# Fitting a nanobody to a DUF1844 domain-containing protein

This site on a bacterial DUF1844 domain-containing protein mixes acidic side chains with hydrophobic ones, across helical surfaces and an adjoining loop. The chemical problem is to cover the nonpolar groups without depriving nearby charges and backbone groups of hydrogen-bond partners. All structures and binding outcomes here are computed, not measured.

Target sequence: MEKEEQGQALDVFEHAAQSLDVWAAIAWSKLGLSPDIMDGTIGMDLAQAKAAIDIAAAFAGVLETHLDADDRRRVQGLVRDLRINFVQKSTEGT

Starting nanobody: QVQLVETGGGLVQAGGSLRLSCATSGFIFNLQAMGWYRQAPGKERELVASIYVNGNTRYADSVKGRFTISRDNAKNTISLEMNSLKPDDTAVYYCNILPFFVIRRNNWGQGTQVTVSS

Predicted complex (target, then binder):
């Protein structure tokens, strides 16, 4: 009964998970599939999308053994869906 | 841990005004787009207003011109000013991060009830 309920020191994996959500949001917006988190505009930039997806995938790789099974499955699905949409957008109009 | 606390709801007559507030913690607020959602009885939760990192906003057609979303990055809060309220605006109002995918799927607050009487 002497536990202090104060803030905790930074947990790398918790903050990496929050960053993954941000990089995924950026990736979706650069695919033209959601509003940009900075300004709400919708536009496509496939070079930026690829970079954001690669970053999100790298975070997912670091997190893989630090997430529970449900979150791991959702992260794996997210990265897969981003890659599928990148391929689709890359082949549209060709 | 993400926390979202909505306040400012209440009972108001049609045509009246309310201002909702959302206090946030547990994430990097100034890197996130944020939104206000509402859920009327028997309906799914719907997004009514969005605010982006640079301050730009978007609104659902049903509230455009009547609602104003704002953010205060120094206080990590967002607000919703609601004017010309209608009975159809009656709902529980929630704030949340936009978009949310994996880690934040269950971080909804309790919401704040808005009831607009005719």
């Amino acid at each position: 009964m002497e536990k202090e309920e104060q803030g905790q020191a930074l947990d790398v994996f918790e903050h990496a998970a929050q960053s993954l959500d941000v990089w995924a949001a950026i990736a979706w917006s650069k695919l033209g599939l959601s509003p940009d988190i900075m300004d709400g505009t919708i536009g496509m930039d496939l070079a930026q999308a690829k970079a954001a997806i690669d970053i999100a995938a790298a975070f997912a790789g670091v997190l893989e053994t630090h997430l529970d099974a449900d979150d791991r499955r959702r992260v794996q699905g997210l990265v897969r869906d981003l890659r599928i949409n990148f391929v689709q957008k890359s082949t549209e109009g060709t | 841990q993400v926390q979202l606390v909505e306040t400012g709801g209440g009972l108001v007559q049609a045509g009246g005004s309310l201002r909702l507030s959302c206090a946030t913690s547990g994430f990097i607020f100034n890197l996130q787009a944020m939104g206000w959602y509402r859920q009327a009885p028997g309906k799914e939760r719907e997004l009514v207003a969005s605010i982006y990192v640079n301050g730009n906003t978007r609104y659902a057609d049903s509230v455009k011109g009547r609602f104003t979303i704002s953010r205060d990055n120094a206080k990590n809060t967002i607000s919703l000013e609601m004017n010309s309220l209608k009975p159809d605006d009656t709902a529980v109002y929630y704030c949340n991060i936009l978009p949310f995918f994996v880690i934040r799927r269950n971080n909804w607050g309790q919401g704040t009830q808005v009831t607009v009487s005719s």

Numbering is sequential along each chain and follows no antibody scheme. In the starting model, the binder's CDR2 lies against target loop residues P35 to G40. CDR1 touches target Q18 and I37, while CDR3 reaches the helices around target D21 and R74. Each trial mutates the working design, the best one so far, and is compared with it.

## CDR2 and the target loop

Trial 1. Variant N54→D has lower predicted affinity than the working design. Binder N54 makes a backbone-to-backbone hydrogen bond with target M38 and rests against M38 and D39. The aspartate variant cannot be placed reliably, so its contacts are unknown. Repulsion between the new carboxylate and target D39 is a plausible cause. N54 stays.

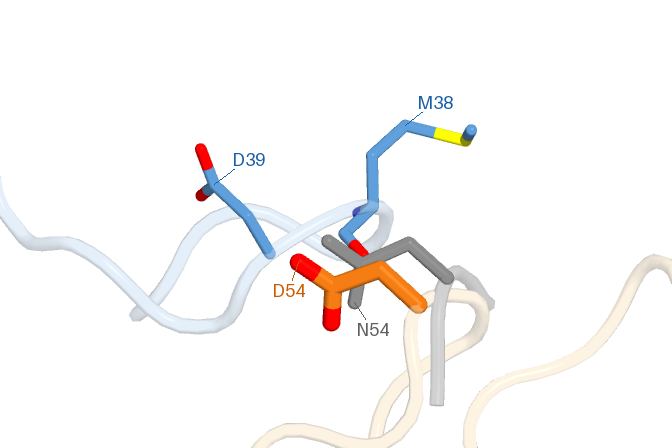
N54→D beside target M38 and D39, with the old side chain gray, the new one orange and target residues blue. Here and below, any dashes link polar atoms that lie close in one sampled model; some don't hold up in repeat predictions, and the text doesn't count them.

Trial 2. For V53→I, the predicted outcome is a gain of affinity. Both residues lie against target I37 and M38 and form main-chain hydrogen bonds with them. Since the partners are unchanged, the extra carbon may simply fill this nonpolar space better while preserving valine's β-branched shape. I53 enters the working design.

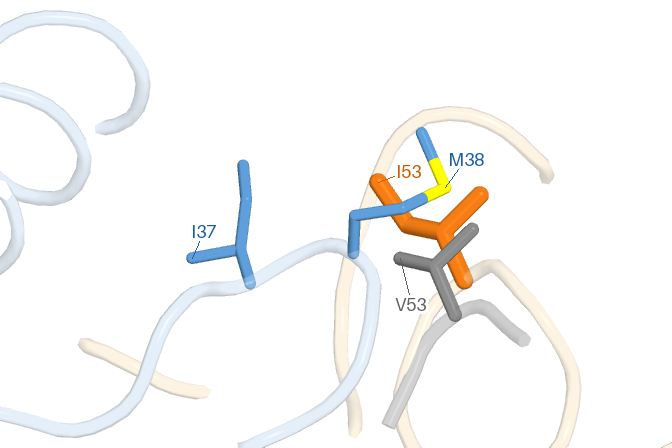
V53→I with target I37 and M38.

## Where the loop meets the helical surface

Trial 3. When P99→F is applied, contact with the target should strengthen. Binder P99 touches only target A25, whereas phenylalanine also reaches D21 and V22. Elsewhere, the backbone of binder I103 loses its hydrogen bond to target D21. The ring's broader coverage apparently outweighs that loss, and F99 is carried forward.

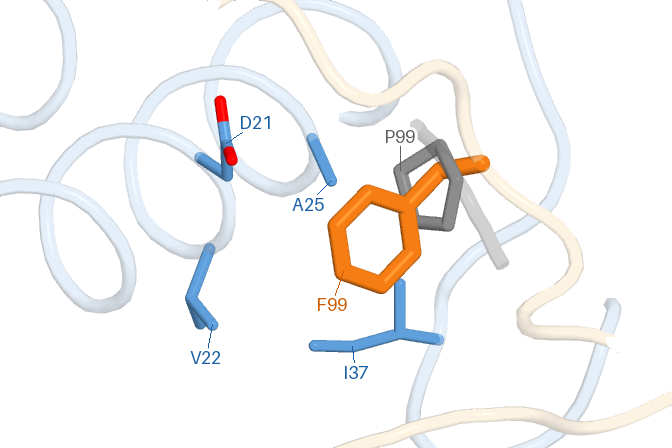
P99→F among target D21, V22, A25 and I37.

Trial 4. Variant I53→H has far lower predicted affinity than the working design. Isoleucine combines packing and backbone hydrogen bonds at target I37 and M38, while histidine yields no dependable model of the complex. A flat, polar imidazole probably matches these hydrophobic side chains poorly. I53 is retained.

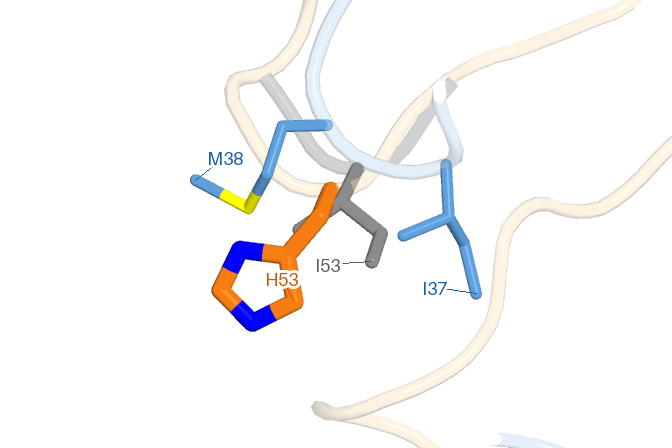
I53→H with target I37 and M38.

Trial 5. For I53→Y, the predicted outcome is a large loss of affinity. The binding orientation becomes uncertain, leaving no contacts to compare with isoleucine's hold on target I37 and M38. Together with histidine, tyrosine suggests that a ring is hard to accommodate where the two backbones meet. I53 stays.

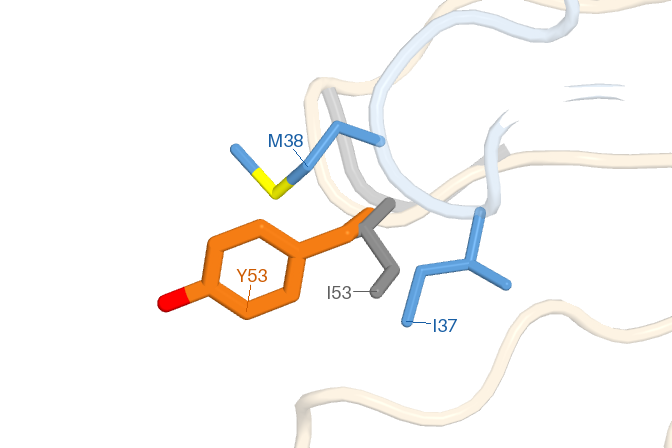
I53→Y with target I37 and M38.

Trial 6. When F99→I is applied, binding is expected to weaken. Isoleucine keeps the contact with target A25 and picks up I37, but gives up D21 and V22. Hydrophobicity alone seems insufficient here, and the ring's reach may explain its advantage over both proline and isoleucine. The working design keeps F99.

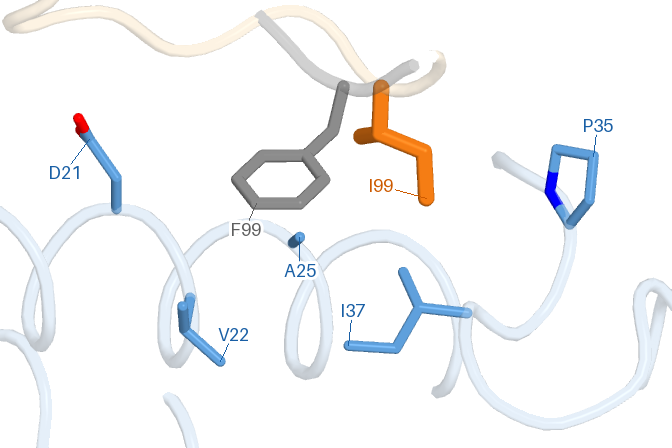
F99→I among target D21, V22, A25, P35 and I37.

Trial 7. Variant Y52→L has much lower computed affinity than the working design. Binder Y52 spreads across target P35, I37, D39 and G40, and the leucine variant has no trustworthy placement. A broad, flat side chain likely supports this stretch of loop in a way that a shorter, branched one cannot. Y52 remains.

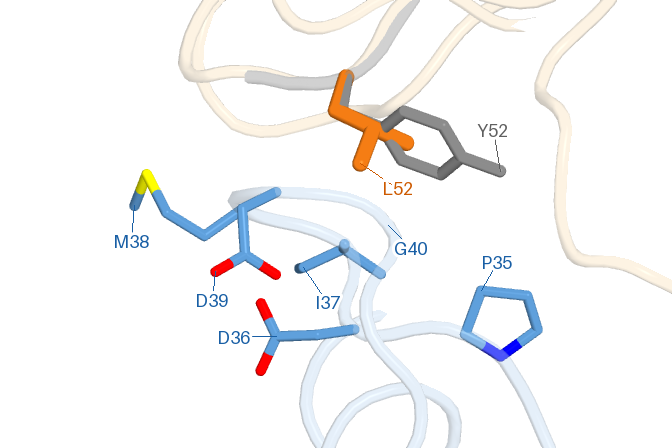
Y52→L, laid onto the earlier design's pose, with target residues P35 through G40.

## CDR3 along the helices

Trial 8. For V102→I, the prediction is essentially no change in affinity. Binder V102 sits against target V75 and L78, with a hydrogen bond from its backbone to D21. Isoleucine preserves these, adds packing with target L20, D21 and R74, and gains a backbone hydrogen bond to R74. The contacts do not explain why this brings no benefit. V102 stays.

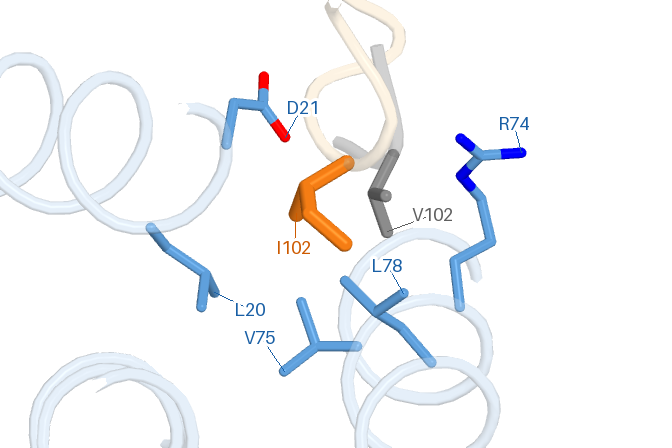
V102→I among target L20, D21, R74, V75 and L78.

Trial 9. With R105→P applied, contact with the target is predicted to strengthen. Binder R105 forms a salt bridge with target D71 in the starting model, but in the working design it lies near the similarly charged target R74. Proline rests against R74 instead. Binder I28, L31 and I103 gain contacts with target Q18, V22 and L67, respectively, while binder Q1 loses a backbone hydrogen bond to target E14. Relief of repulsion and a stiffer CDR3 could both contribute. P105 is adopted.

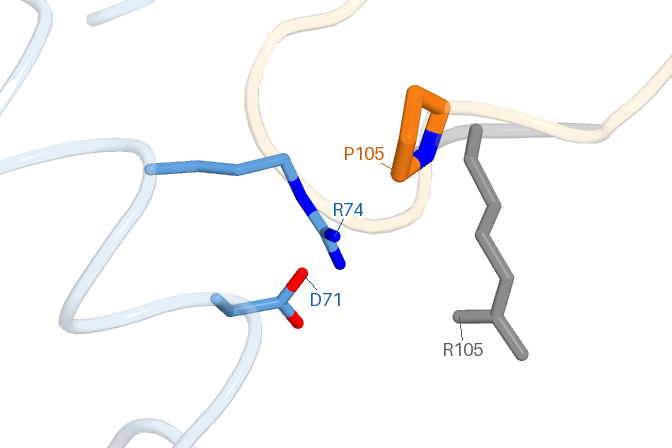
R105→P near target D71 and R74.

Trial 10. Variant F101→S has lower modelled affinity than the working design. Phenylalanine leans on target D21, whereas serine hydrogen-bonds to it. Binder I28, V102 and I103 also lose their respective contacts with target Q18, V75 and L67. The new bond apparently cannot repay the lost packing, so F101 is kept.

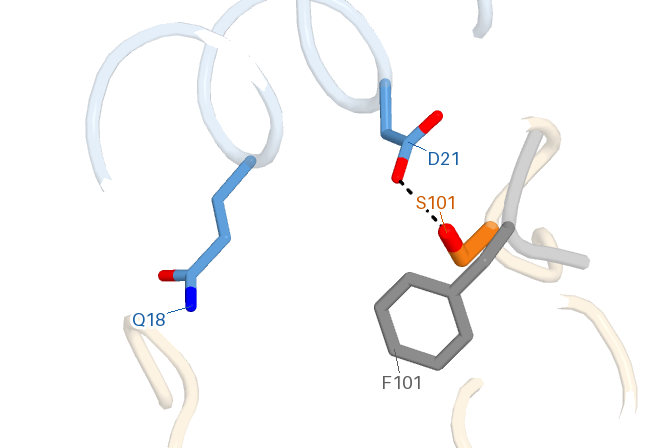
F101→S beside target Q18 and D21.

Trial 11. For I103→L, the predicted outcome is a loss of affinity. Both isomers touch target A17 and V75, but only isoleucine reaches L67. Binder I28, L31 and V102 also come away from target Q18, V22 and V75, respectively. Moving the side-chain branch may alter how the wider interface seats. I103 stays.

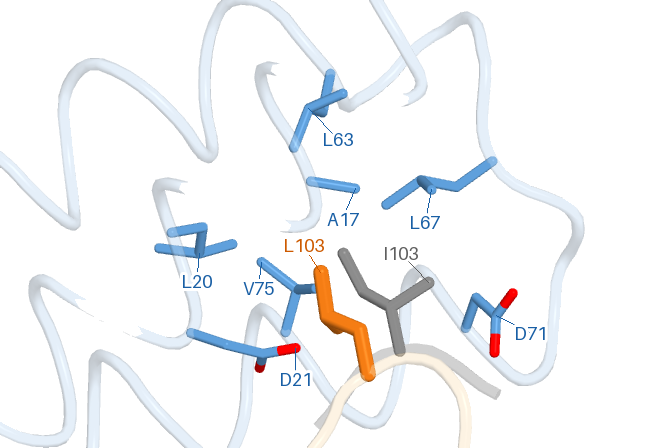
I103→L among target residues including A17, L63, L67 and V75.

## Around target I37 to G40

Trial 12. When N56→Y is applied, binding is expected to weaken sharply. Binder N56 lies against target D39 and hydrogen-bonds to its backbone, while tyrosine keeps only the packing. Binder N54 gains a hydrogen bond to the backbone of target M38, but binder I28 and L31 lose touch with target Q18 and V22. The small amide probably provides an anchor that the bulky ring cannot reproduce. N56 is retained.

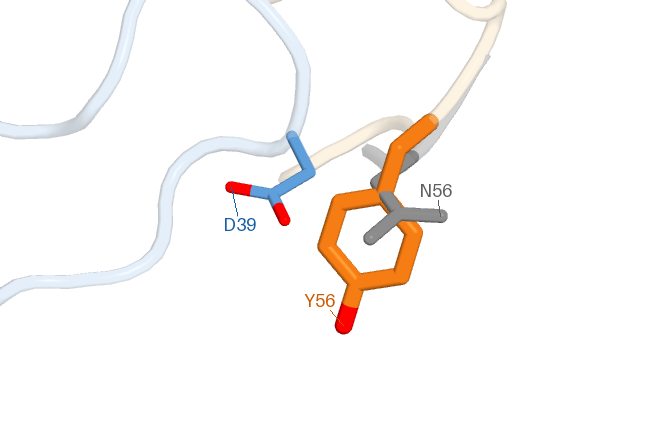
N56→Y beside target D39.

Trial 13. Variant A33→P has higher predicted affinity than the working design. At this stage binder A33 only grazes target I37, whereas proline settles against it. The ring supplies more nonpolar surface and may also steady the end of CDR1. P33 is carried forward.

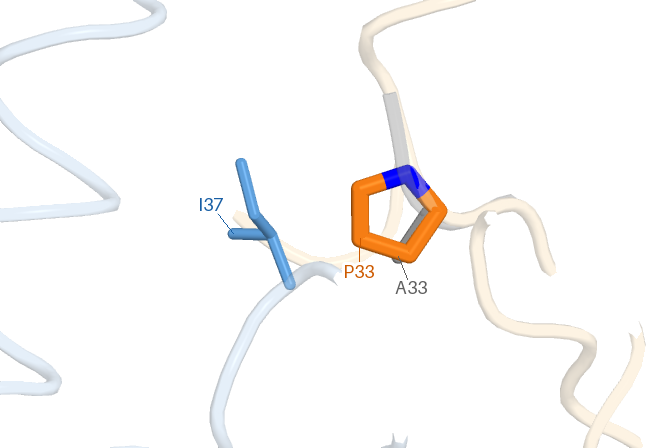
A33→P beside target I37.

Trial 14. For R58→K, predicted affinity is about the same. Arginine makes marginal contact with target G40, while lysine lies against it and hydrogen-bonds to its backbone. Binder R104 also gains a salt bridge with target D71. Such polar interactions may do little more than replace those with water. The working design keeps R58.

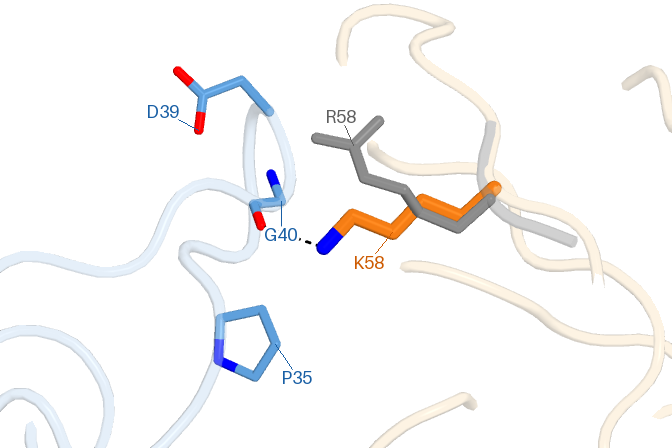
R58→K near target P35, D39 and G40.

## CDR1 and CDR3 around the helical face

Trial 15. With L31→F applied, contact with the target is predicted to weaken. Both side chains meet target V22, so the contacts leave the result unexplained. The larger, more rigid ring finds no new partner and may fit less comfortably. L31 stays.

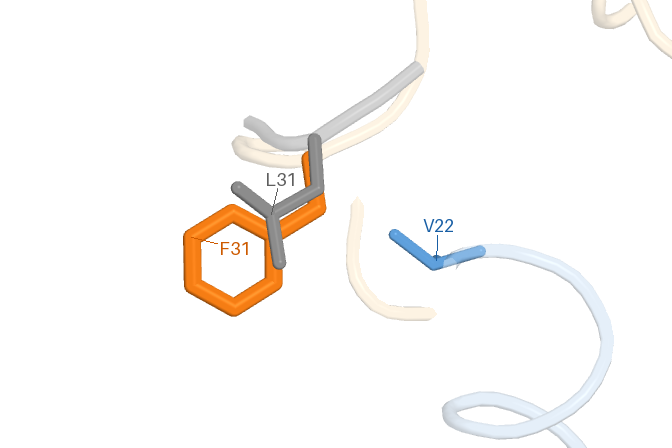
L31→F beside target V22.

Trial 16. Variant F100→P is similar to the working design in predicted affinity. Neither residue makes persistent contact with the target, which may explain why so different a side chain is tolerated. With no clear gain, F100 remains.

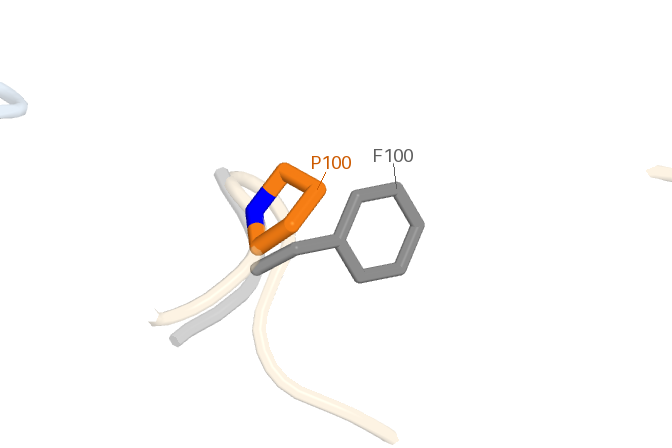
F100→P, with no target residue close enough to be drawn.

## The whole interface

The best design carries A33→P/V53→I/P99→F/R105→P. Its predicted binding is far better than that of the starting nanobody, and its interface is modelled with confidence.

Final sequence: QVQLVETGGGLVQAGGSLRLSCATSGFIFNLQPMGWYRQAPGKERELVASIYINGNTRYADSVKGRFTISRDNAKNTISLEMNSLKPDDTAVYYCNILFFFVIRPNNWGQGTQVTVSS

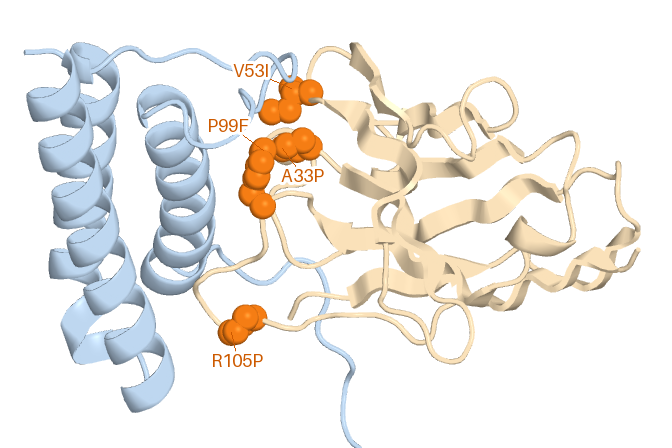
The final complex, with the target pale blue, the binder pale orange and side chains that differ from the start as orange spheres.

At the target loop, the predictions favor close nonpolar packing combined with hydrogen bonds to the backbone. Binder P33 and I53 supply compact hydrophobic surfaces against target I37, and binder Y52 covers the loop with a broad ring. Small, neutral amides suit binder positions 54 and 56 beside target M38 and D39.

On the helices, the predictions favor aromatic residues at binder positions 99 and 101, branched aliphatic ones at 31, 102 and 103, and proline at 105 beside target R74. Exact partners can shift: in the final model, binder F99 spans target A25, S34, P35 and I37. Binder G26 and I28 engage target Q18, and binder R104 pairs with target E14, although these positions are untested.

The largest predicted penalties come from putting histidine or tyrosine at binder position 53, leucine at 52 or tyrosine at 56. The predictions also discourage an acid at 54, a ring at 31, loss of the rings at 99 and 101, and leucine at 103. Positions 58, 100 and 102 tolerate the substitutions tried. Overall, they favor side chains matched in shape and charge to their surroundings, since added contacts alone do not reliably improve predicted binding.